Minibinder design against a BppU N-terminal domain-containing protein

The target was a BppU N-terminal domain-containing protein from Megasphaera elsdenii, and the sequence used may represent one domain of it. The binding site comprised an exposed β-strand edge, neighbouring strands and loops, and a stretch near the N-terminus.

Target sequence: MAKIKQTTPTHDFVVPQGEDFIFQLKLYTGDNTGKQPLNITGYQFRCEVREEAGDDSPAMTADCHIVNNVSGIVEIHFKADDSDTLELDGTYYGELSQYTYDVFEVDSDGLEKRILCGYLYVSPSVSNR

Starting binder, 63 residues: MEEREAPFVIFYEKDGEVESEEFSDEEEAERRFNALAEGGDLLIAEIWFFATEEERERYRRRR

Backbone model:
């Protein structure tokens, strides 16, 4: 297969505005003899959400925290209070507003790597005023 | 199917391309991931949103 290679895993999310949305990443450094969890002791993670990748500042920043450093598990949290502040273009639950996001890891030596990216589609909510 | 339909996603590199596969069952995703590792594919990550009933229960009980 001849494709332009983009090496960052890509996944899109749909979240209601004003809802806490949480997911976990389980990271590996596997080889052809089996999977090996990545020990992320001393790592840091960053997840920013923008309307467009080139914007000067993020529309919101997700909380990232290490759940299990030996097993390579980090939790990403799009907070309800943060998404509640977004000015969406949509006027009902089915009219999604498209944002872009990525997750960077910063290893213990300070080296940064984009490990996940995609679109974050935000659905307008009626409640939570 | 629950929200998001397939809450377990695996990512791996094959022949220099990142591939993904989605699963509704955690054990099935783990078996597939392990099989890919034995086949020599480069393993990258898993995403588990609403990944386990325990994780969803923790979320519902958060402070």
């Amino acid at each position: 297969m001849a494709k332009i290679k983009q090496t960052t895993p890509t996944h899109d999310f749909v979240v209601p505005q004003g809802e806490d949305f949480i997911f976990q990443l389980k990271l590996y450094t596997g080889d052809n003899t089996g999977k090996q969890p990545l020990n992320i002791t001393g790592y840091q993670f960053r997840c920013e959400v923008r309307e467009e990748a080139g914007d000067d500042s993020p529309a919101m920043t997700a909380d990232c925290h290490i759940v299990n450093n030996v097993s390579g598990i980090v939790e990403i949290h799009f907070k309800a209070d943060d998404s509640d502040t977004l000015e969406l273009d949509g006027t009902y639950y089915g009219e999604l507003s498209q944002y872009t996001y990525d997750v960077f890891e910063v290893d213990s030596d300070g080296l940064e790597k984009r490990i996940l990216c995609g679109y974050l589609y935000v659905s307008p909510s009626v409640s939570n005023r | 199917m629950e929200e998001r339909e397939a809450p377990f996603v695996i990512f791996y590199e094959k022949d220099g391309e990142v591939e993904s596969e989605e699963f509704s069952d955690e054990e099935e995703a783990e078996r597939r991931f392990n099989a890919l590792a034995e086949g020599g594919d480069l393993l990258i990550a898993e995403i588990w949103f609403f990944a386990t009933e325990e994780e969803r229960e923790r979320y519902r009980r958060r402070r």

All structures and binding effects described here were computed, not measured. In the starting model, the binder's third strand paired with the target's strand edge, with backbone hydrogen bonds from I44, E46 and W48 to target Y28, K26 and Q24, respectively. Residues belong to the binder unless marked as the target's. In each round, a script made swaps in the parent, the best design up to that point.

Round 1 combined F11H in the first strand with I47M in the third. F11 had rested against target P9, T10 and L116, and I47 against target H11, F23, L25 and L116. Predicted binding went down, and the parent was kept. The variant could not be placed reliably on the target. Either swap may have disturbed this largely hydrophobic patch.

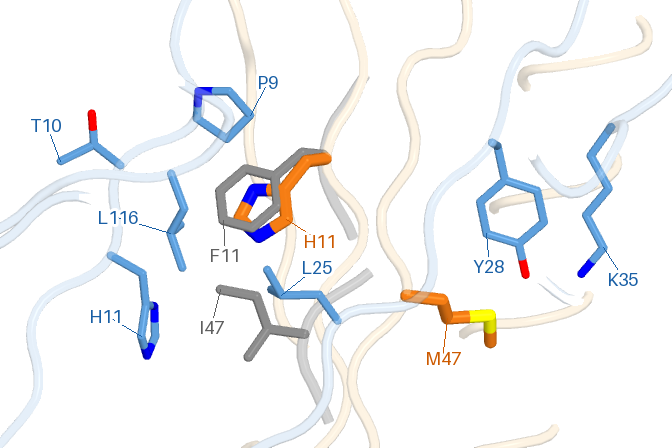
I47M and F11H overlaid on the parent's pose, with old side chains in gray, new ones in orange and target residues, including P9, H11 and L116, in blue. These views use one predicted model apiece and draw its polar contacts as dashes; the text counts only contacts that most of the models share.

Round 2 tried A37R in the first helix, where alanine touched target G34, and E55V in the second, where glutamate had no consistent partner. With these swaps introduced, binding was expected to stay about the same, and neither was adopted. R37 lay against target K35, V55 reached target I22, and F50 met target F23, but these contacts apparently added little.

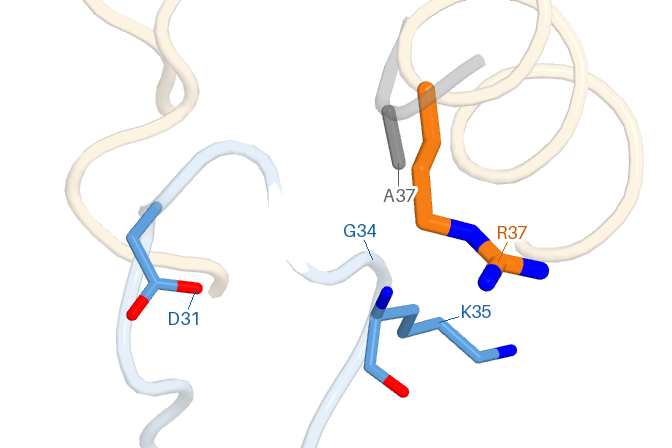
A37R with target D31, G34 and K35.

Round 3 made F33Y in the first helix and F50L in the loop after the third strand. F33 had leaned on target Y28 and K35, while F50 grazed target I22. For this variant, modelled binding persisted roughly unchanged, and the parent stayed. Y33 only brushed target Y28, and E30 lost its salt bridge to target K35. New contacts from L50 to target Q24 and from L43 to target Y28 and G34 may have compensated.

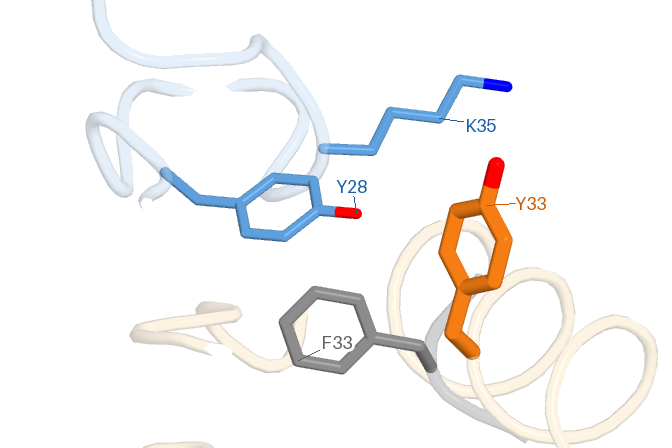
F33Y with target Y28 and K35.

Round 4 put L43I and A45L into the third strand. L43 had touched target K35, and A45 only just reached target K26, L27 and Y28. The predicted effect was a tighter hold, and the variant became the parent. I43 now sat against target Y28, and L45 against target P9 and L27. Isoleucine suits β-strands and leucine offers more nonpolar surface than alanine, so either could have helped.

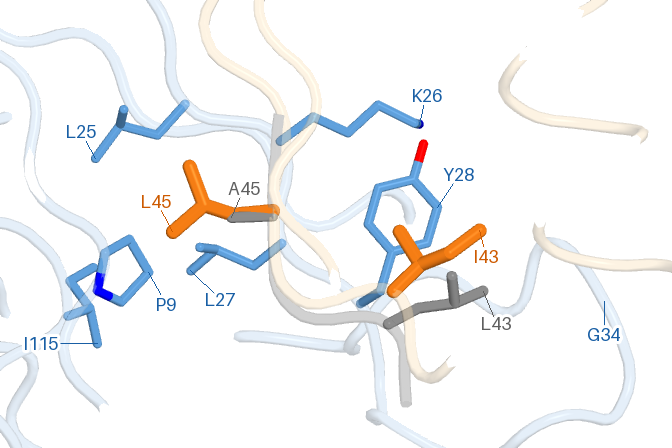
A45L and L43I near target P9, L27 and Y28.

Round 5 made I43P and L45P, replacing the side chains that met target Y28, P9 and L27. Computed binding dropped sharply, and both swaps were discarded. No dependable pose emerged. Proline lacks an amide hydrogen and restricts the backbone, so prolines on both sides of I44 probably distorted the pairing strand.

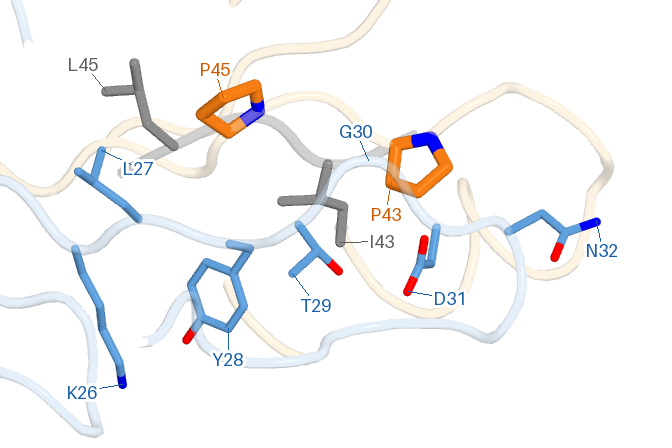
L45P and I43P near target K26, L27 and Y28.

Round 6 paired L45Y with Y59R. L45 had contacted target P9 and L27, whereas Y59, in the second helix, had no lasting target contact. With these swaps, binding was predicted to weaken greatly, and the parent was retained. The variant's placement was uncertain. Tyrosine may have been too bulky at position 45, or losing Y59 may have unsettled the binder's fold.

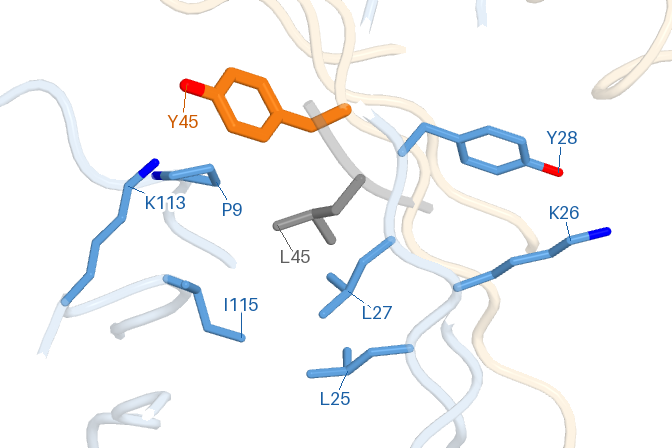
L45Y near target P9, L27 and I115.

Round 7 tested F33Q and I47Y. F33 had lain against target Y28 and K35, and I47 among target H11, F23, L25 and L116. This variant's predicted binding deteriorated, so it was dropped. Without a trustworthy pose, the cause remained open, though both swaps made nonpolar contact positions more polar.

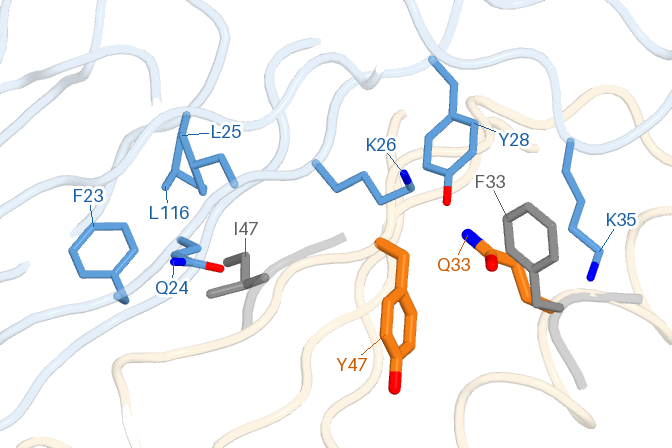
I47Y and F33Q overlaid on the parent's pose, near target F23, L25, Y28 and K35.

Round 8 introduced G40N, at a loop residue that skimmed target N32, and L45V, at the leucine beside target P9 and L27. The modelled hold was looser, and the parent stood. Neither new residue kept a steady contact, and the binder shifted. L42 left target D31, I47 left target H11, and E46 lost a hydrogen bond to target Y28. Valine's branched shape or the loss of a flexible glycine could have been responsible.

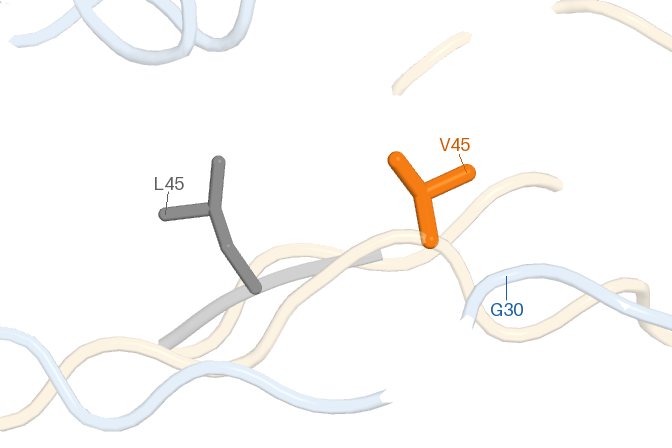
L45V with target G30, the parent overlaid on the variant's pose.

Round 9 made I43V and I44K. I43 had pressed on target Y28, and I44 had paired with that residue's backbone. Predicted binding fell, and the swaps were not kept. K44 preserved the backbone bond, but V43 only grazed target Y28 and G30. Reduced packing at position 43 was a plausible cause, although lysine's lower strand preference may also have mattered.

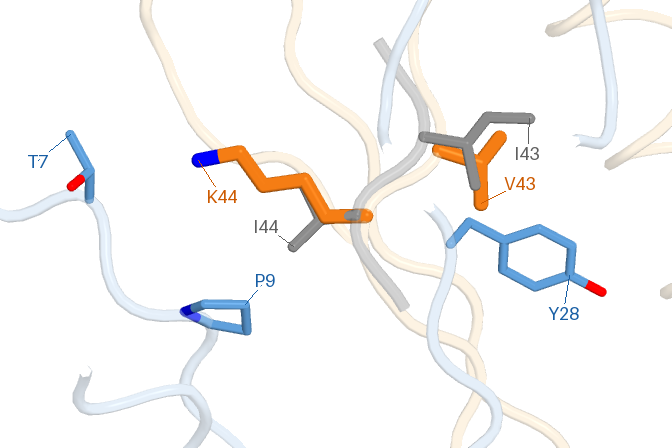
I44K and I43V with target T7, P9 and Y28.

Round 10 combined E3D, at a loop position without a regular target partner, with L45Y, at the contact with target P9 and L27. With this pair in place, binding was expected to weaken, and the parent remained. Y45 reached target P9, L27 and I115, but the pose moved, and target Y28 lost both its I43 contact and its E46 hydrogen bond. Since both tyrosine variants fared worse, the larger ring probably fitted poorly.

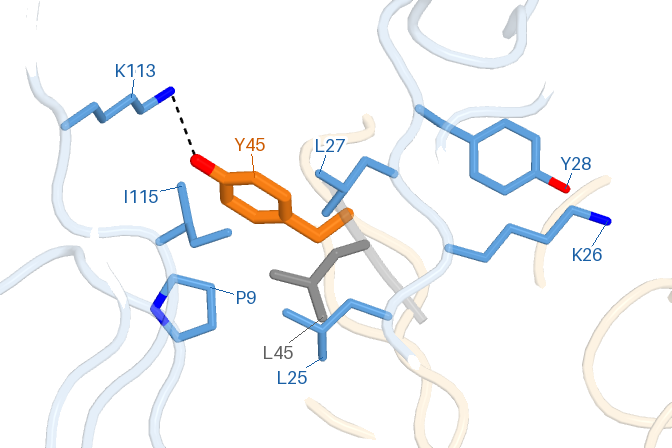
L45Y near target P9, L27, Y28 and I115.

Round 11 tried E13K in the first strand and R56L in the second helix, where neither old residue had consistently touched the target. For this variant, computed binding was essentially unchanged, and it was set aside. L56 met target I22 and I44 met target P9, while R63 came close to target K26. Repulsion between those positive charges may have offset the added packing.

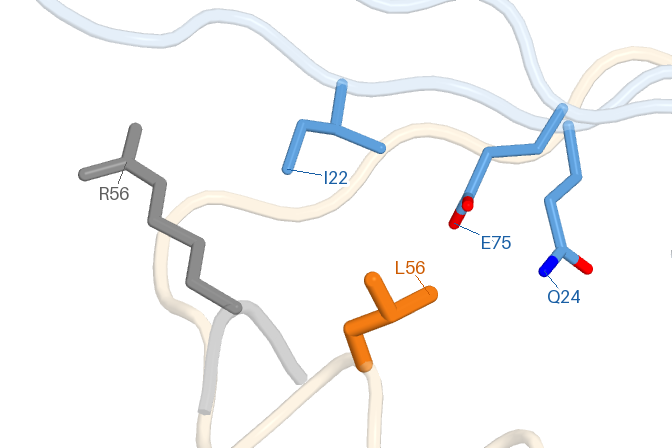
R56L with target I22, Q24 and E75, the parent overlaid on the variant's pose.

Round 12 made I44A and F49L. I44 had bonded to the backbone of target Y28, and F49, just past the third strand, had rested on target F13 and F23. The predicted hold loosened, and the parent was kept. No reliable pose was available to explain this. Alanine can still form backbone bonds but may have destabilised the strand, and leucine may have fitted the aromatic patch less well.

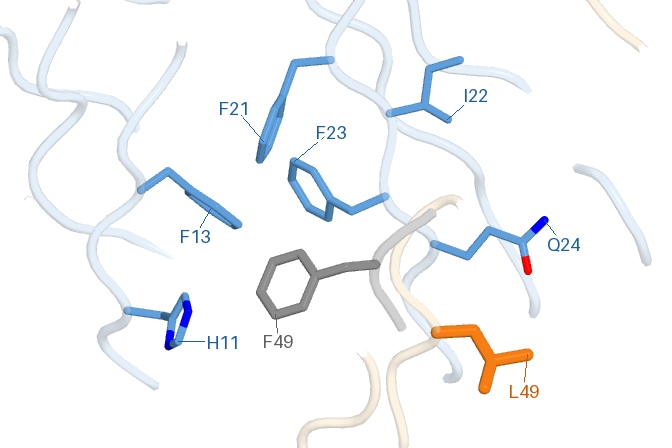
F49L overlaid on the parent's pose, near target F13, F21 and F23.

Round 13 paired E22G in the second strand with L42E in the third. E22 had brushed target H11, and L42 had contacted target G30 and D31. Modelled binding stayed put, as did the parent. G22 had no steady contact, and E42 kept only target G30. F11 gained target H11 and I43 gained target G34, while N34 lost its hydrogen bond to target K35, perhaps an even trade.

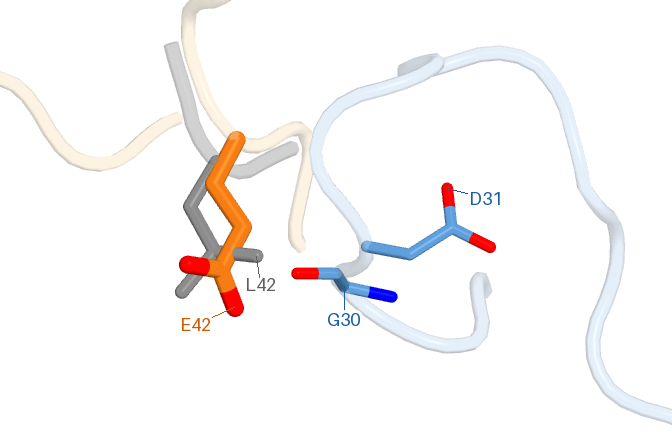
L42E with target G30 and D31.

Round 14 combined G16E, at a loop glycine that grazed target K5, with L45A, which removed the leucine beside target P9 and L27. With both introduced, binding was predicted to stay about the same, so the parent kept G16 and L45. E16 found no stable partner, and A45 only skimmed target L25 through Y28. F11 gained target L116, while I47 lost target L25. Leucine thus seemed dispensable, hinting that L43I mattered in round 4, although G16E clouded the comparison.

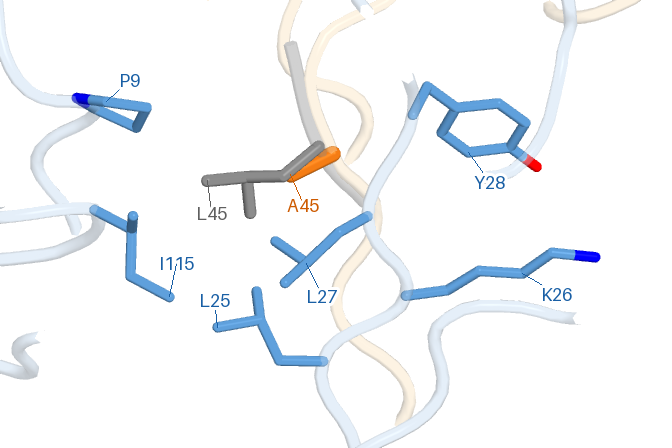
L45A near target P9, L25, L27 and Y28.

Round 15 made V18I in the second strand and L42K in the third. V18 had touched target T7 and P9, and L42 target G30 and D31. For this variant, predicted binding improved, and it became the parent. I18 added target T8 to the valine's contacts, K42 touched only target G30, and R63 approached the like-charged target K26. Fuller coverage of the target's N-terminal stretch may have helped, but neither swap was tested alone.

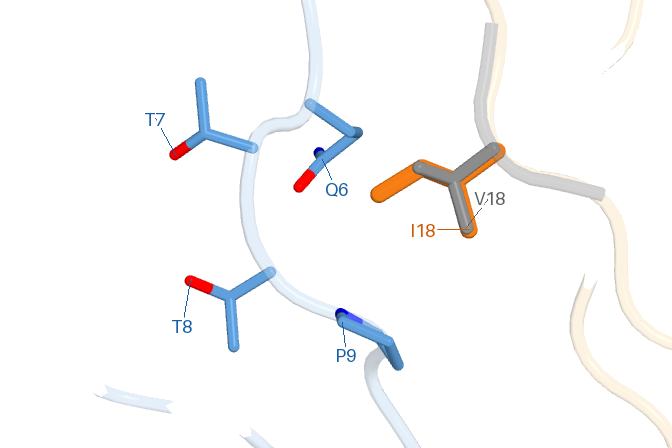
V18I with target Q6, T7, T8 and P9.

Round 16 tested R4L, at a loop residue with no persistent target contact, and I44Y, at the backbone partner of target Y28. The computed hold was looser, and the swaps were dropped. L4 made no steady contact, while Y44 kept the backbone bond and reached target G30. The binder shifted, forming a salt bridge from E30 to target K35 and separating R63 from target K26. However, R56 left target I22 and R60 left target V67, losses along the second helix that may have outweighed the gains.

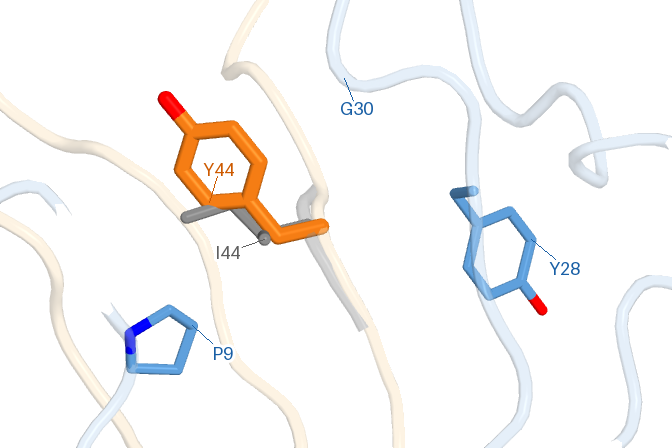
I44Y with target P9, Y28 and G30.

Round 17 combined F49D with R63E at the C-terminus. F49 had sat among target F13, F21 and F23. R63 had made a backbone hydrogen bond to target S71 while lying near the positive target K26. Predicted binding rose greatly, and both swaps were kept. E63 formed a backbone hydrogen bond to target K26, and D49 retained only target F13. V9 met target H11, I47 exchanged target F23 for target F13, and R56 gained a backbone hydrogen bond to target Q24. Relief of charge repulsion was a likely contributor, but the swaps were not separated, and the contacts did not explain why aspartate would suit an aromatic patch.

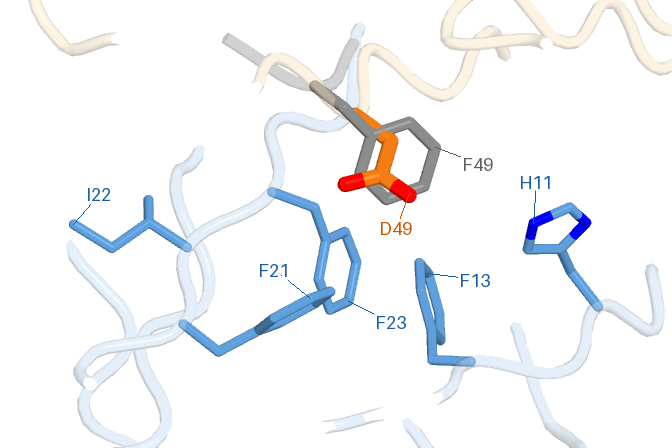
F49D near target F13, F21 and F23.

The round 17 variant was the best overall, with far better predicted binding than the start and a confidently modelled interface. It carried V18I, L42K, L43I, A45L, F49D and R63E.

Final sequence: MEEREAPFVIFYEKDGEIESEEFSDEEEAERRFNALAEGGDKIILEIWDFATEEERERYRRRE

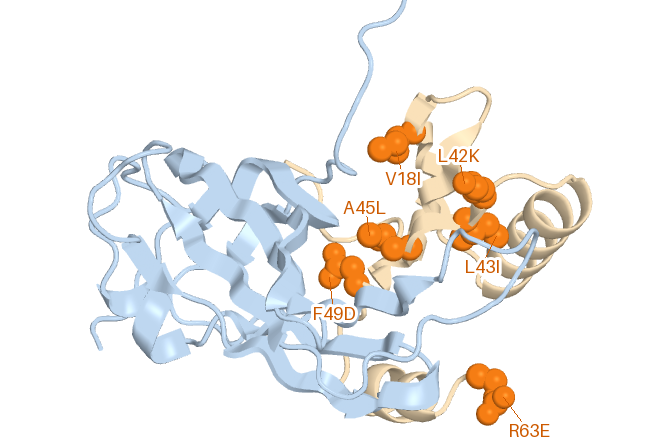
The final complex, with the target in pale blue, the binder in pale orange and side chains that differ from the start as orange spheres.

The predictions favored an intact third strand, with I44, E46 and W48 pairing along target Y28, K26 and Q24. Around it they favored nonpolar side chains: isoleucine at 43 against target Y28, isoleucine at 47 against target H11, F13, L25 and L116, and leucine at 45, where alanine also appeared tolerated. F11 and I18 covered the region around target P9, and F33 covered target Y28 and K35. At the binder's C-terminal end, R56, R60 and R62 supplied backbone hydrogen bonds, and R60 formed a salt bridge with target E75. Acidic residues at 49 and 63 were favored as a pair, which removed a positive charge beside target K26. The predictions argued against prolines in the pairing strand and tyrosine at 45. More tentatively, because each came with another swap, they also disfavored valine at 43 or 45 and replacements of I44 or I47.